Client: The target is a methyltransferase type 11 domain-containing protein from Dikarya.

Target sequence: MELFLFVHFFFSLYPPTYTNFPNMTTFSKTNFKSLNYNSFRPHYPPSFYKILADYVTKVESPLPINLPIDKTIDLGCGTGVATYPLLNISTNVIGVDLSSKMIETANSLIEKNLQTLGINNPTSTSRIKFITGSVEEFVKQQQQNKDHSVASTLEPNSIDLITAAQCIHWFQDYNSFFQNCHQLLKNDTGVLAYFFYNDPKIVEFSGPAREDIPKEEILKLSYQVYNKYVYDDDNYIGQYWEQPGRNILKHFCQQVNEKIPRDLYTDIVINTFKPSIEKNNSGNTSIANEEVDLDLKKIGISIQDYIDYISTYSGFHNYKEVTGNDDLLTNEFVKEVIEVTGWDLAKTKIDLVWNTGYTFIRKRKST

Starting minibinder: MKFSDKQISEAIEIIWDAKQAFSRETFRSRLRMFLKALNRKLGLGKEKEVDDFVERMMASKNKEEMKKVFVEFLS

The predicted pose of the binder on its target:
Amino acid sequence: MELFLFVHFFFSLYPPTYTNFPNMTTFSKTNFKSLNYNSFRPHYPPSFYKILADYVTKVESPLPINLPIDKTIDLGCGTGVATYPLLNISTNVIGVDLSSKMIETANSLIEKNLQTLGINNPTSTSRIKFITGSVEEFVKQQQQNKDHSVASTLEPNSIDLITAAQCIHWFQDYNSFFQNCHQLLKNDTGVLAYFFYNDPKIVEFSGPAREDIPKEEILKLSYQVYNKYVYDDDNYIGQYWEQPGRNILKHFCQQVNEKIPRDLYTDIVINTFKPSIEKNNSGNTSIANEEVDLDLKKIGISIQDYIDYISTYSGFHNYKEVTGNDDLLTNEFVKEVIEVTGWDLAKTKIDLVWNTGYTFIRKRKST
Amino acid sequence: MKFSDKQISEAIEIIWDAKQAFSRETFRSRLRMFLKALNRKLGLGKEKEVDDFVERMMASKNKEEMKKVFVEFLS
């Protein structure tokens, strides 16, 4: 065992915003190339981006804001999957990620992705770019000997929209984050939007199943097994999540929402959505004023596809490193799922719907 | 015995830098996972002591204190 590489696996300075996307560790590298990573993850649909655009443009002002807006920064962009739809809202989009490898990939794909979107004129490649950097370094502008921060290269009060898809729960210093975003956002109209999903729920199935109990009870039992393995039983994945970030995400980023400086931001919209099967017992203390379904779903997938999705969890990767049990999901978990549901691994099809949420906030107007 | 003094010092450099860069909760979480995994891989038999070593490494005031605690964990 190489001690240096082992230490680096646990203590890389900043985890990527695709939190299930590993740092390149030698002992889990080939297993993590489980090639279903992007194919199993839900993508935010056009209807979500319409909700975002509507919020951005609905400013009570004598001068209306029309689309497209001028400049958007997408934090934690990865390879840009959630970044490109922002071109329908914004003339210019900058993706920022800590991973120089992700950024290299993102930049290599610009021409192809723009072509797929039908944006082919000679200046189109200037509308989007990807930069290595972090939000936490915004206060380090003006360093003479180093250029470590995207914020150090941007004018204050210049950005119409800052987005963070699936990443805010990993940030280390929310006070600095909110202040740095406030410095960059346009006066009176600038928007910060963060959005996320957490646990999938199986809301429907077809094929073989137990016949001695109602369908609703079968679905409930499947979710109890999920909770046992993913959260509740200390022998399984639950204690191996990176914290506090996973708990923040599980609680719809309430802990982040509570830190919004109300003297700097206003017009706060908080959305939480849970599928009806989960019955809202959610003393989960989210201060939501919206319950809009973001339509994050996968319909008619196999139980193996469900297992493959869970296998991308960073908590499962940590579990494997600590316990050496690589077969938890393909052995114990699937056996217990089948036992309580009567499902057939080869024949049963399921529908997944994710818990989702967002928080939209606006830079407070000057008085 | 299993690792040289240089290897241990290089490891401590990384761990110490992480302690300065991460929130207290994040660092504790990662340190706990690291020590548990290291205990298993090396067969140290310290399953019940891990949380004590986590708090002692958290409480270290400098790299040298942290290194002493880590060397004790490894022994």
């Amino acid at each position: 065992m190489e001690l240096f590489l082992f230490v680096h696996f646990f203590f890389s300075l900043y985890p990527p915003t695709y939190t299930n996307f590993p740092n390149m560790t030698t002992f889990s590298k080939t297993n993590f190339k489980s090639l279903n990573y992007n194919s199993f993850r839900p993508h935010y649909p056009p209807s979500f981006y319409k909700i975002l655009a509507d919020y951005v443009t609905k400013v009570e002002s004598p001068l209306p804001i029309n689309l497209p807006i001028d400049k958007t920064i997408d934090l934690g962009c990865g390879t840009g999957v959630a970044t490109y739809p922002l071109l329908n809202i914004s003339t210019n989009v900058i993706g920022v990620d800590l991973s120089s490898k992700m950024i290299e990939t993102a930049n290599s794909l610009i021409e192809k992705n723009l072509q797929t979107l039908g944006i082919n004129n000679p200046t189109s490649t200037s509308r989007i770019k990807f930069i290595t950097g972090s939000v936490e370094e915004f206060v380090k502008q003006q360093q003479q000997n180093k250029d470590h921060s995207v914020a150090s290269t941007l004018e204050p009060n210049s950005i119409d929209l800052i987005t963070a898809a699936q990443c805010i729960h990993w940030f280390q210093d929310y006070n600095s984050f909110f202040q740095n975003c406030h410095q960059l956002l346009k006066n009176d109209t600038g928007v910060l939007a963060y959005f996320f999903y957490n646990d999938p729920k199986i809301v429907e199935f077809s094929g073989p199943a137990r016949e001695d109990i109602p369908k609703e009870e079968i679905l409930k039992l499947s979710y109890q097994v999920y909770n046992k393995y993913v959260y509740d039983d200390d022998n399984y994945i639950g204690q191996y999540w990176e914290q506090p970030g996973r708990n923040i995400l599980k609680h719809f980023c309430q802990q982040v929402n509570e830190k919004i400086p109300r003297d700097l931001y206003t017009d706060i919209v908080i959305n939480t959505f849970k599928p009806s099967i989960e019955k809202n017992n959610s003393g989960n203390t989210s201060i939501a004023n919206e319950e809009v379904d973001l339509d994050l779903k996968k319909i008619g997938i196999s139980i193996q596809d469900y297992i493959d999705y869970i296998s991308t969890y960073s908590g499962f990767h940590n579990y494997k490193e600590v316990t050496g049990n690589d077969d938890l999901l393909t052995n114990e978990f699937v056996k217990e799922v089948i036992e309580v549901t009567g499902w057939d691994l080869a024949k049963t099809k399921i529908d997944l719907v994710w818990n989702t949420g967002y928080t939209f906030i606006r830079k407070r107007k000057s008085t | 015995m299993k690792f040289s003094d240089k290897q241990i010092s290089e490891a401590i450099e990384i761990i110490w830098d992480a302690k300065q860069a991460f929130s207290r909760e994040t660092f504790r979480s990662r340190l706990r996972m690291f020590l548990k995994a290291l205990n298993r891989k090396l067969g140290l038999g310290k399953e019940k002591e891990v949380d004590d070593f986590v708090e002692r490494m958290m409480a270290s005031k400098n790299k040298e204190e942290m290194k002493k605690v880590f060397v004790e964990f490894l022994s």

Consultant: Every structure and effect on binding here is a computational prediction, not a measurement.

Client: Is binding lost in the first trial, with E10Y, F22R, R30Y and K41P in the binder?

Consultant: Yes, predicted binding declines, so the starting design remains the reference for comparison. Binder Arg30 originally touches target Phe11, hydrogen-bonds to the Ser12 backbone and forms a salt bridge with Glu242. Tyrosine lacks that charge, and Pro41 may disrupt the binder's second helix. The variant has no reliable pose, so these explanations are inferences.

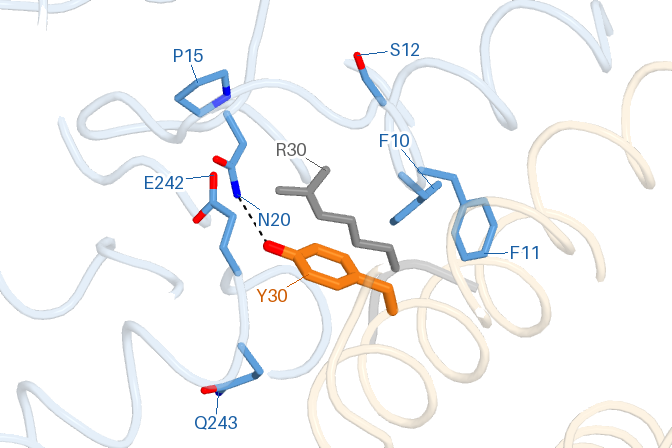
R30Y near target Phe11, Ser12 and Glu242, with the old side chain gray, the new one orange and target residues blue. Each close-up shows one of several predicted models, with close polar atoms joined by dashes; the text follows the consensus of the predictions, so the two can differ.

Client: With I14V, does the binder become less sticky toward the target?

Consultant: No, it is predicted to be about equally sticky, and the reference stays. The smaller valine keeps isoleucine's contacts with target Phe4 and Val7 and adds His8, while binder Arg40 loses a hydrogen bond to the target's Val322 backbone. Either branched hydrophobic residue seems to suit this spot on the first helix.

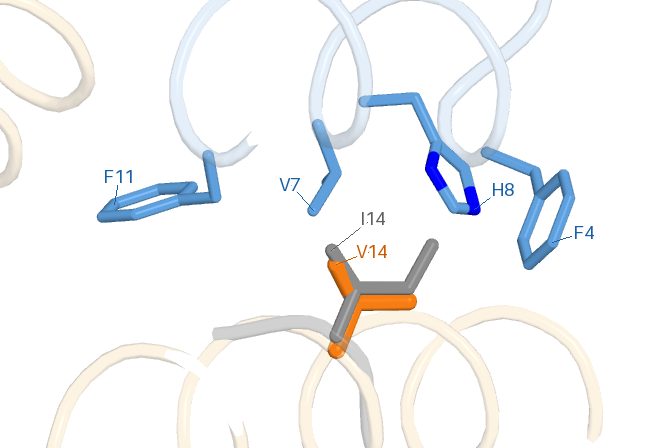
I14V beside target Phe4, Val7 and His8.

Client: Consider A11I with A18M. Do they raise, lower or preserve binding?

Consultant: They lower predicted binding and are dropped. These first-helix alanines sit against target Leu3 and Phe11, respectively. Larger side chains may crowd a close fit, though the variant cannot be placed reliably enough to tell.

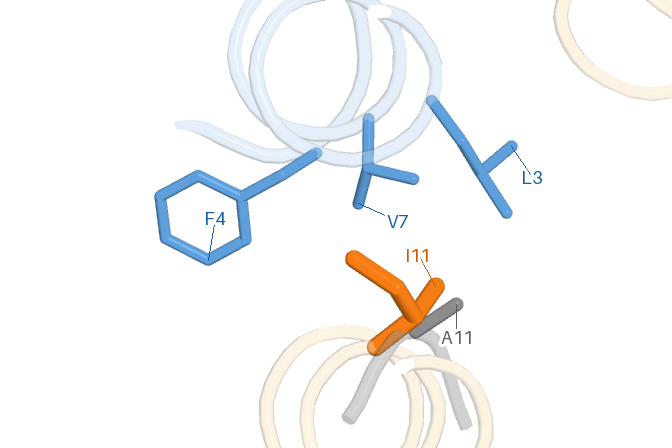
A11I beside target Leu3, Phe4 and Val7.

Client: Does combining A11E, A21L, S23R and F34Y hurt binding?

Consultant: Yes, it is predicted to hurt, so the reference holds. Binder Phe34 nestles among target Phe6, Val7, Phe10 and Phe11, and binder Ala11 meets target Leu3. A hydroxyl and a charge could be costly to bury on this oily surface. Without a dependable pose or separate trials, no single replacement takes the blame.

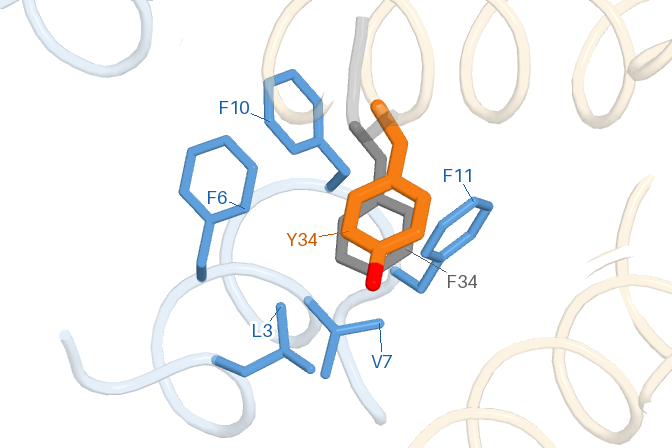
F34Y among target Phe6, Val7, Phe10 and Phe11.

Client: Do I15A and K41R make this a better binder?

Consultant: No, it is predicted to be much the same, and neither is kept. Binder Ala15 retains target Phe11 but loses Val7. Binder Arg41 keeps target Phe6 and gains a salt bridge with Glu321, while target Met1 loses contact with binder positions 38, 41 and 42. The new charge pair may offset the lost packing.

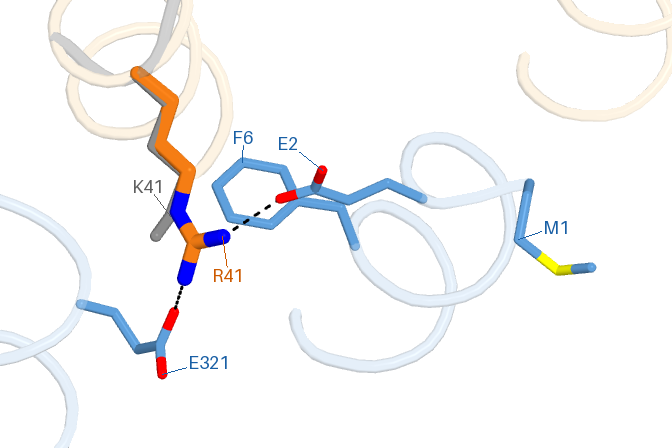
K41R near target Met1, Phe6 and Glu321.

Client: Is binding lost with F3K, E10M, R30A and L31W?

Consultant: Yes, modelled binding declines, and the set is discarded. In the reference, binder Phe3 covers target Leu3, and binder Leu31 meets target Phe11. Lysine is less oily, tryptophan may be too bulky, and alanine cannot reproduce Arg30's polar contacts. Any of these could matter, as the variant's placement is uncertain.

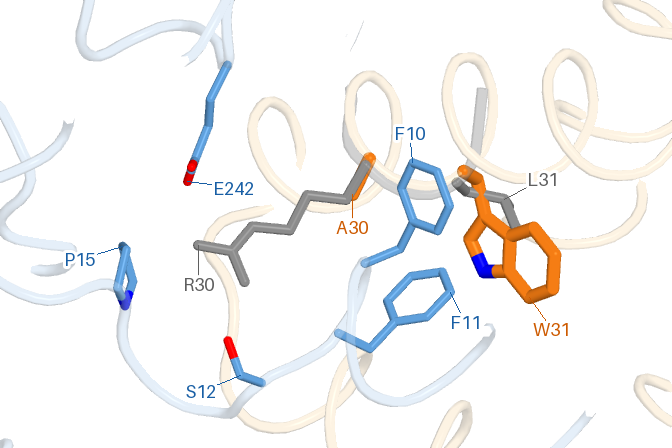
R30A and L31W laid onto the earlier design's pose, near target Phe11, Ser12 and Glu242.

Client: With A37S, does the binder become less sticky?

Consultant: No, it is expected to be about as sticky, so alanine stays. Serine touches the same target residues from the second helix: Phe6, Phe10 and Val322. It is apparently small enough to fit, but its hydroxyl gains no hydrogen bond to the target.

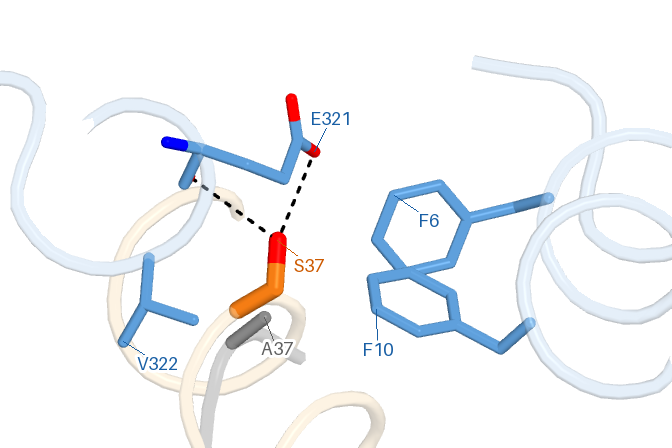
A37S beside target Phe6, Phe10 and Val322.

Client: Consider F22L. Does it raise, lower or preserve binding?

Consultant: It raises predicted binding, and this variant becomes the reference. In the binder's loop, phenylalanine touches target Leu13 and Gln172, whereas leucine touches only Leu13. Elsewhere, binder Arg30 gains packing against target Glu242, and binder Arg32 loses its hydrogen bond to target Gln239. A smaller hydrophobe may let the loop settle better, but the contacts alone don't explain the gain.

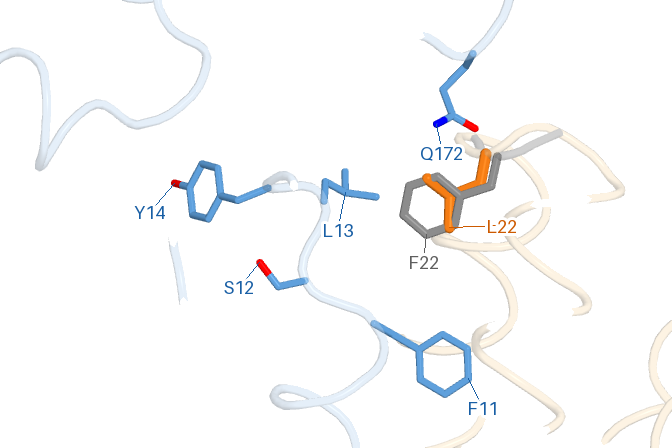
F22L near target Leu13 and Gln172.

Client: Do A21S, S29A, F34E and F70M hurt binding?

Consultant: Yes, predicted binding suffers greatly, and the reference stands. No trustworthy pose emerges, but F34E would put a negative charge into the target's cluster of phenylalanines. S29A removes the hydroxyl that bonds to the target's Gln243 backbone. The replacements at 21 and 70 could also disturb packing against target Leu13 and Leu3.

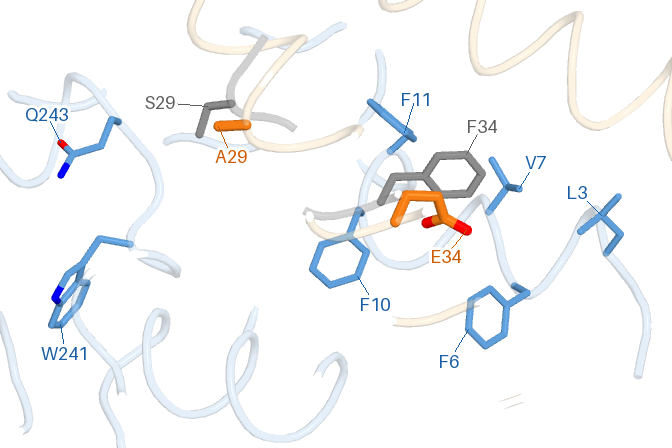
F34E and S29A with target Phe6, Phe10, Phe11 and Gln243.

Client: Do E25S, R32S, A37Q and R40Y make a better binder?

Consultant: No, a far worse one by prediction, so none is kept. Glutamine may overfill binder Ala37's niche between target Phe6, Phe10 and Val322. Tyrosine is unlikely to match binder Arg40's hydrogen bonds to the target backbone at Glu321 and Val322. With the new pose unresolved, both are only suspects.

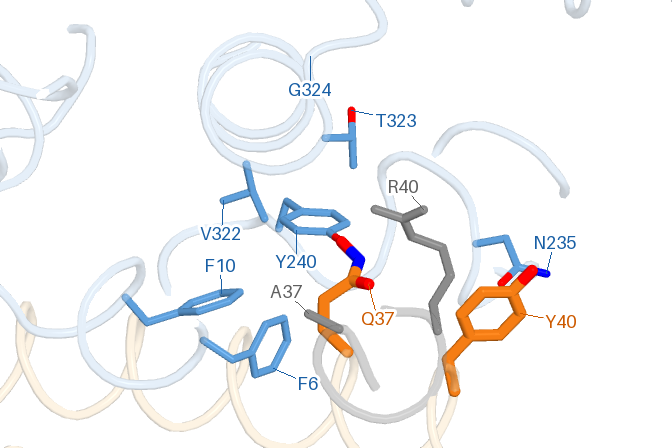
A37Q and R40Y near target Phe6, Phe10, Val322 and Thr323.

Client: Is binding lost with R30E, R32L, L38H and L42F?

Consultant: Yes, computed binding falls sharply, leaving the reference unchanged. R30E reverses the charge facing target Glu242, plausibly turning attraction into repulsion. Binder Leu38 and Leu42 both rest against target Met1, where polar histidine and bulkier phenylalanine may fit poorly. There is no credible pose to confirm either idea.

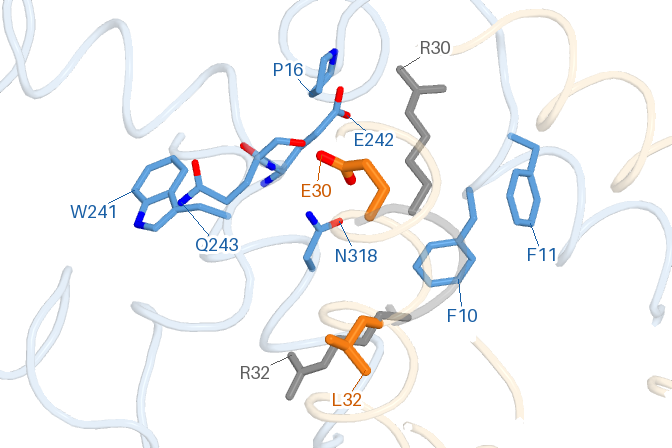
R30E and R32L laid onto the earlier design's pose, near target Phe11, Trp241 and Glu242.

Client: With A18P, F27L, R30F and K36E, does the binder become less sticky?

Consultant: Yes, it is predicted to be much less sticky, and the set is dropped. Binder Ala18, Phe27 and Arg30 all contact target Phe11, so three of its partners change at once. Proline may also distort the first helix, and phenylalanine cannot supply arginine's salt bridge. The new contacts are too uncertain to separate these effects.

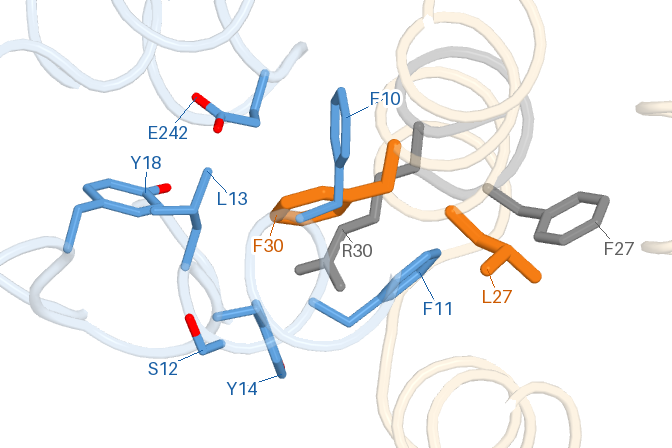
R30F and F27L near target Phe11, Ser12 and Glu242.

Client: Consider S29N with M33L. Do they raise, lower or preserve binding?

Consultant: They raise predicted binding, and both join the reference. Binder Ser29 bonds to the target backbone at Gln243; asparagine's longer amide reaches the Trp241 backbone too and lies against Glu242. Binder Leu33 keeps methionine's contacts with target Phe10 and Tyr240. Binder Arg30 gains a bond to the target's Phe10 backbone but loses its salt bridge, and binder Lys36 loses its bond to target Gln239. The added backbone bonds may explain the gain, though neither replacement is tested alone.

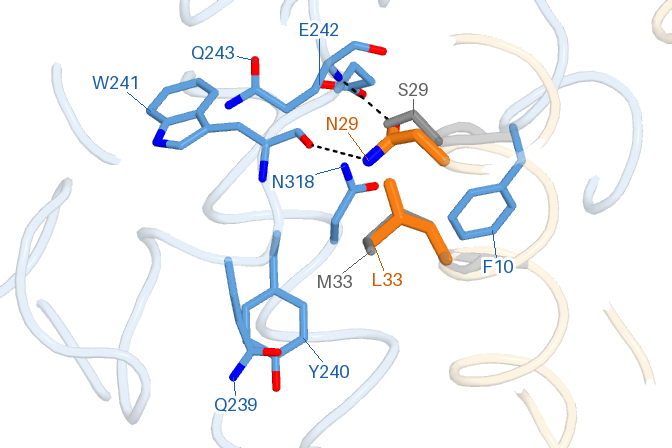
M33L and S29N with target Phe10, Tyr240, Trp241 and Gln243.

Client: Do K2P, I14V, T26S and L31V hurt binding?

Consultant: No, they are predicted to help, and all four enter the reference. Binder Val14 again adds target His8, Ser26 keeps threonine's hydrogen bond to target Gln172 without its packing, and Val31 still meets target Phe11. Binder Pro2, like the lysine before it, makes no lasting contact, while Phe70 gains target Leu3. Three trimmed side chains may allow a closer fit, but the credit is unclear, and I14V alone makes little difference in the starting design.

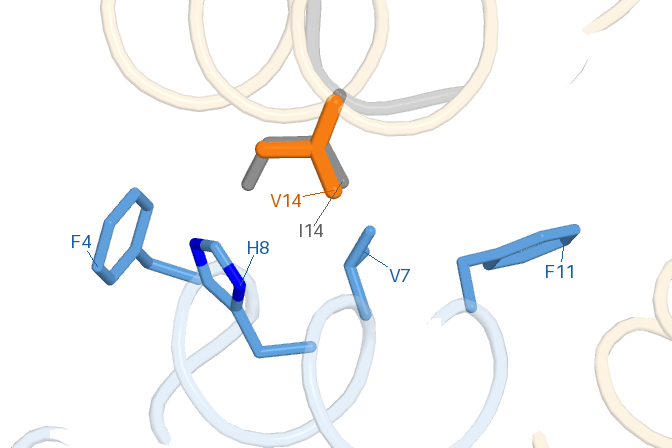
I14V with target Phe4, Val7, His8 and Phe11.

Client: Does A37G make this a better binder?

Consultant: No, predicted binding is essentially unchanged, so alanine stays. Alanine contacts target Phe6, Phe10, Glu321 and Val322, whereas glycine only grazes Phe6 and Val322. Some contacts with target Val7 and Leu13 also disappear, but binder Arg40 gains a bond to the target's Thr323 backbone, which may compensate.

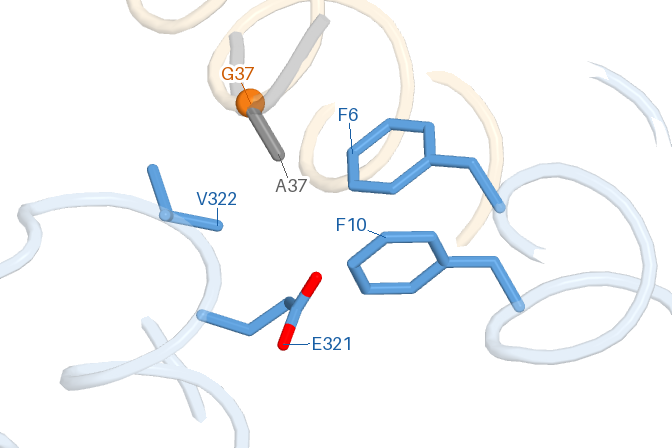
A37G near target Phe6, Phe10, Glu321 and Val322.

Client: Which design is best overall?

Consultant: The one carrying K2P, I14V, F22L, T26S, S29N, L31V and M33L. It is predicted to bind far better than the start, with a confidently modelled interface.

Its sequence: MPFSDKQISEAIEVIWDAKQALSRESFRNRVRLFLKALNRKLGLGKEKEVDDFVERMMASKNKEEMKKVFVEFLS

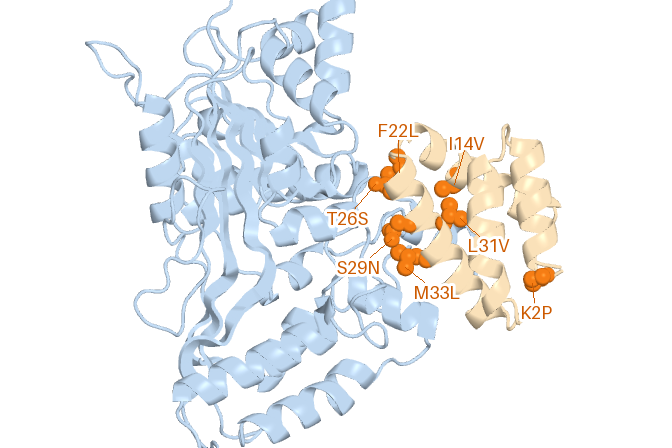
The whole final complex, with the target pale blue, the binder pale orange and side chains that differ from the start as orange spheres.

Client: What does this target want from a binder?

Consultant: The predictions favor hydrophobic cover for the target's helix from Leu3 to Phe11. The binder supplies it with phenylalanines at 27 and 34, aliphatic residues at 14, 15, 31, 33 and 38, and small ones at 11, 18 and 37. At binder position 22, beside target Leu13, leucine is favored over phenylalanine.

Around that core, they favor hydrogen bonds: binder Ser26 to target Gln172, and binder Asn29, Arg30 and Arg40 to the target's backbone. They disfavor variants that remove Arg30, make position 34 more polar, enlarge the small positions substantially or put proline in the contacting helices, though these warnings all come from replacements made in combination.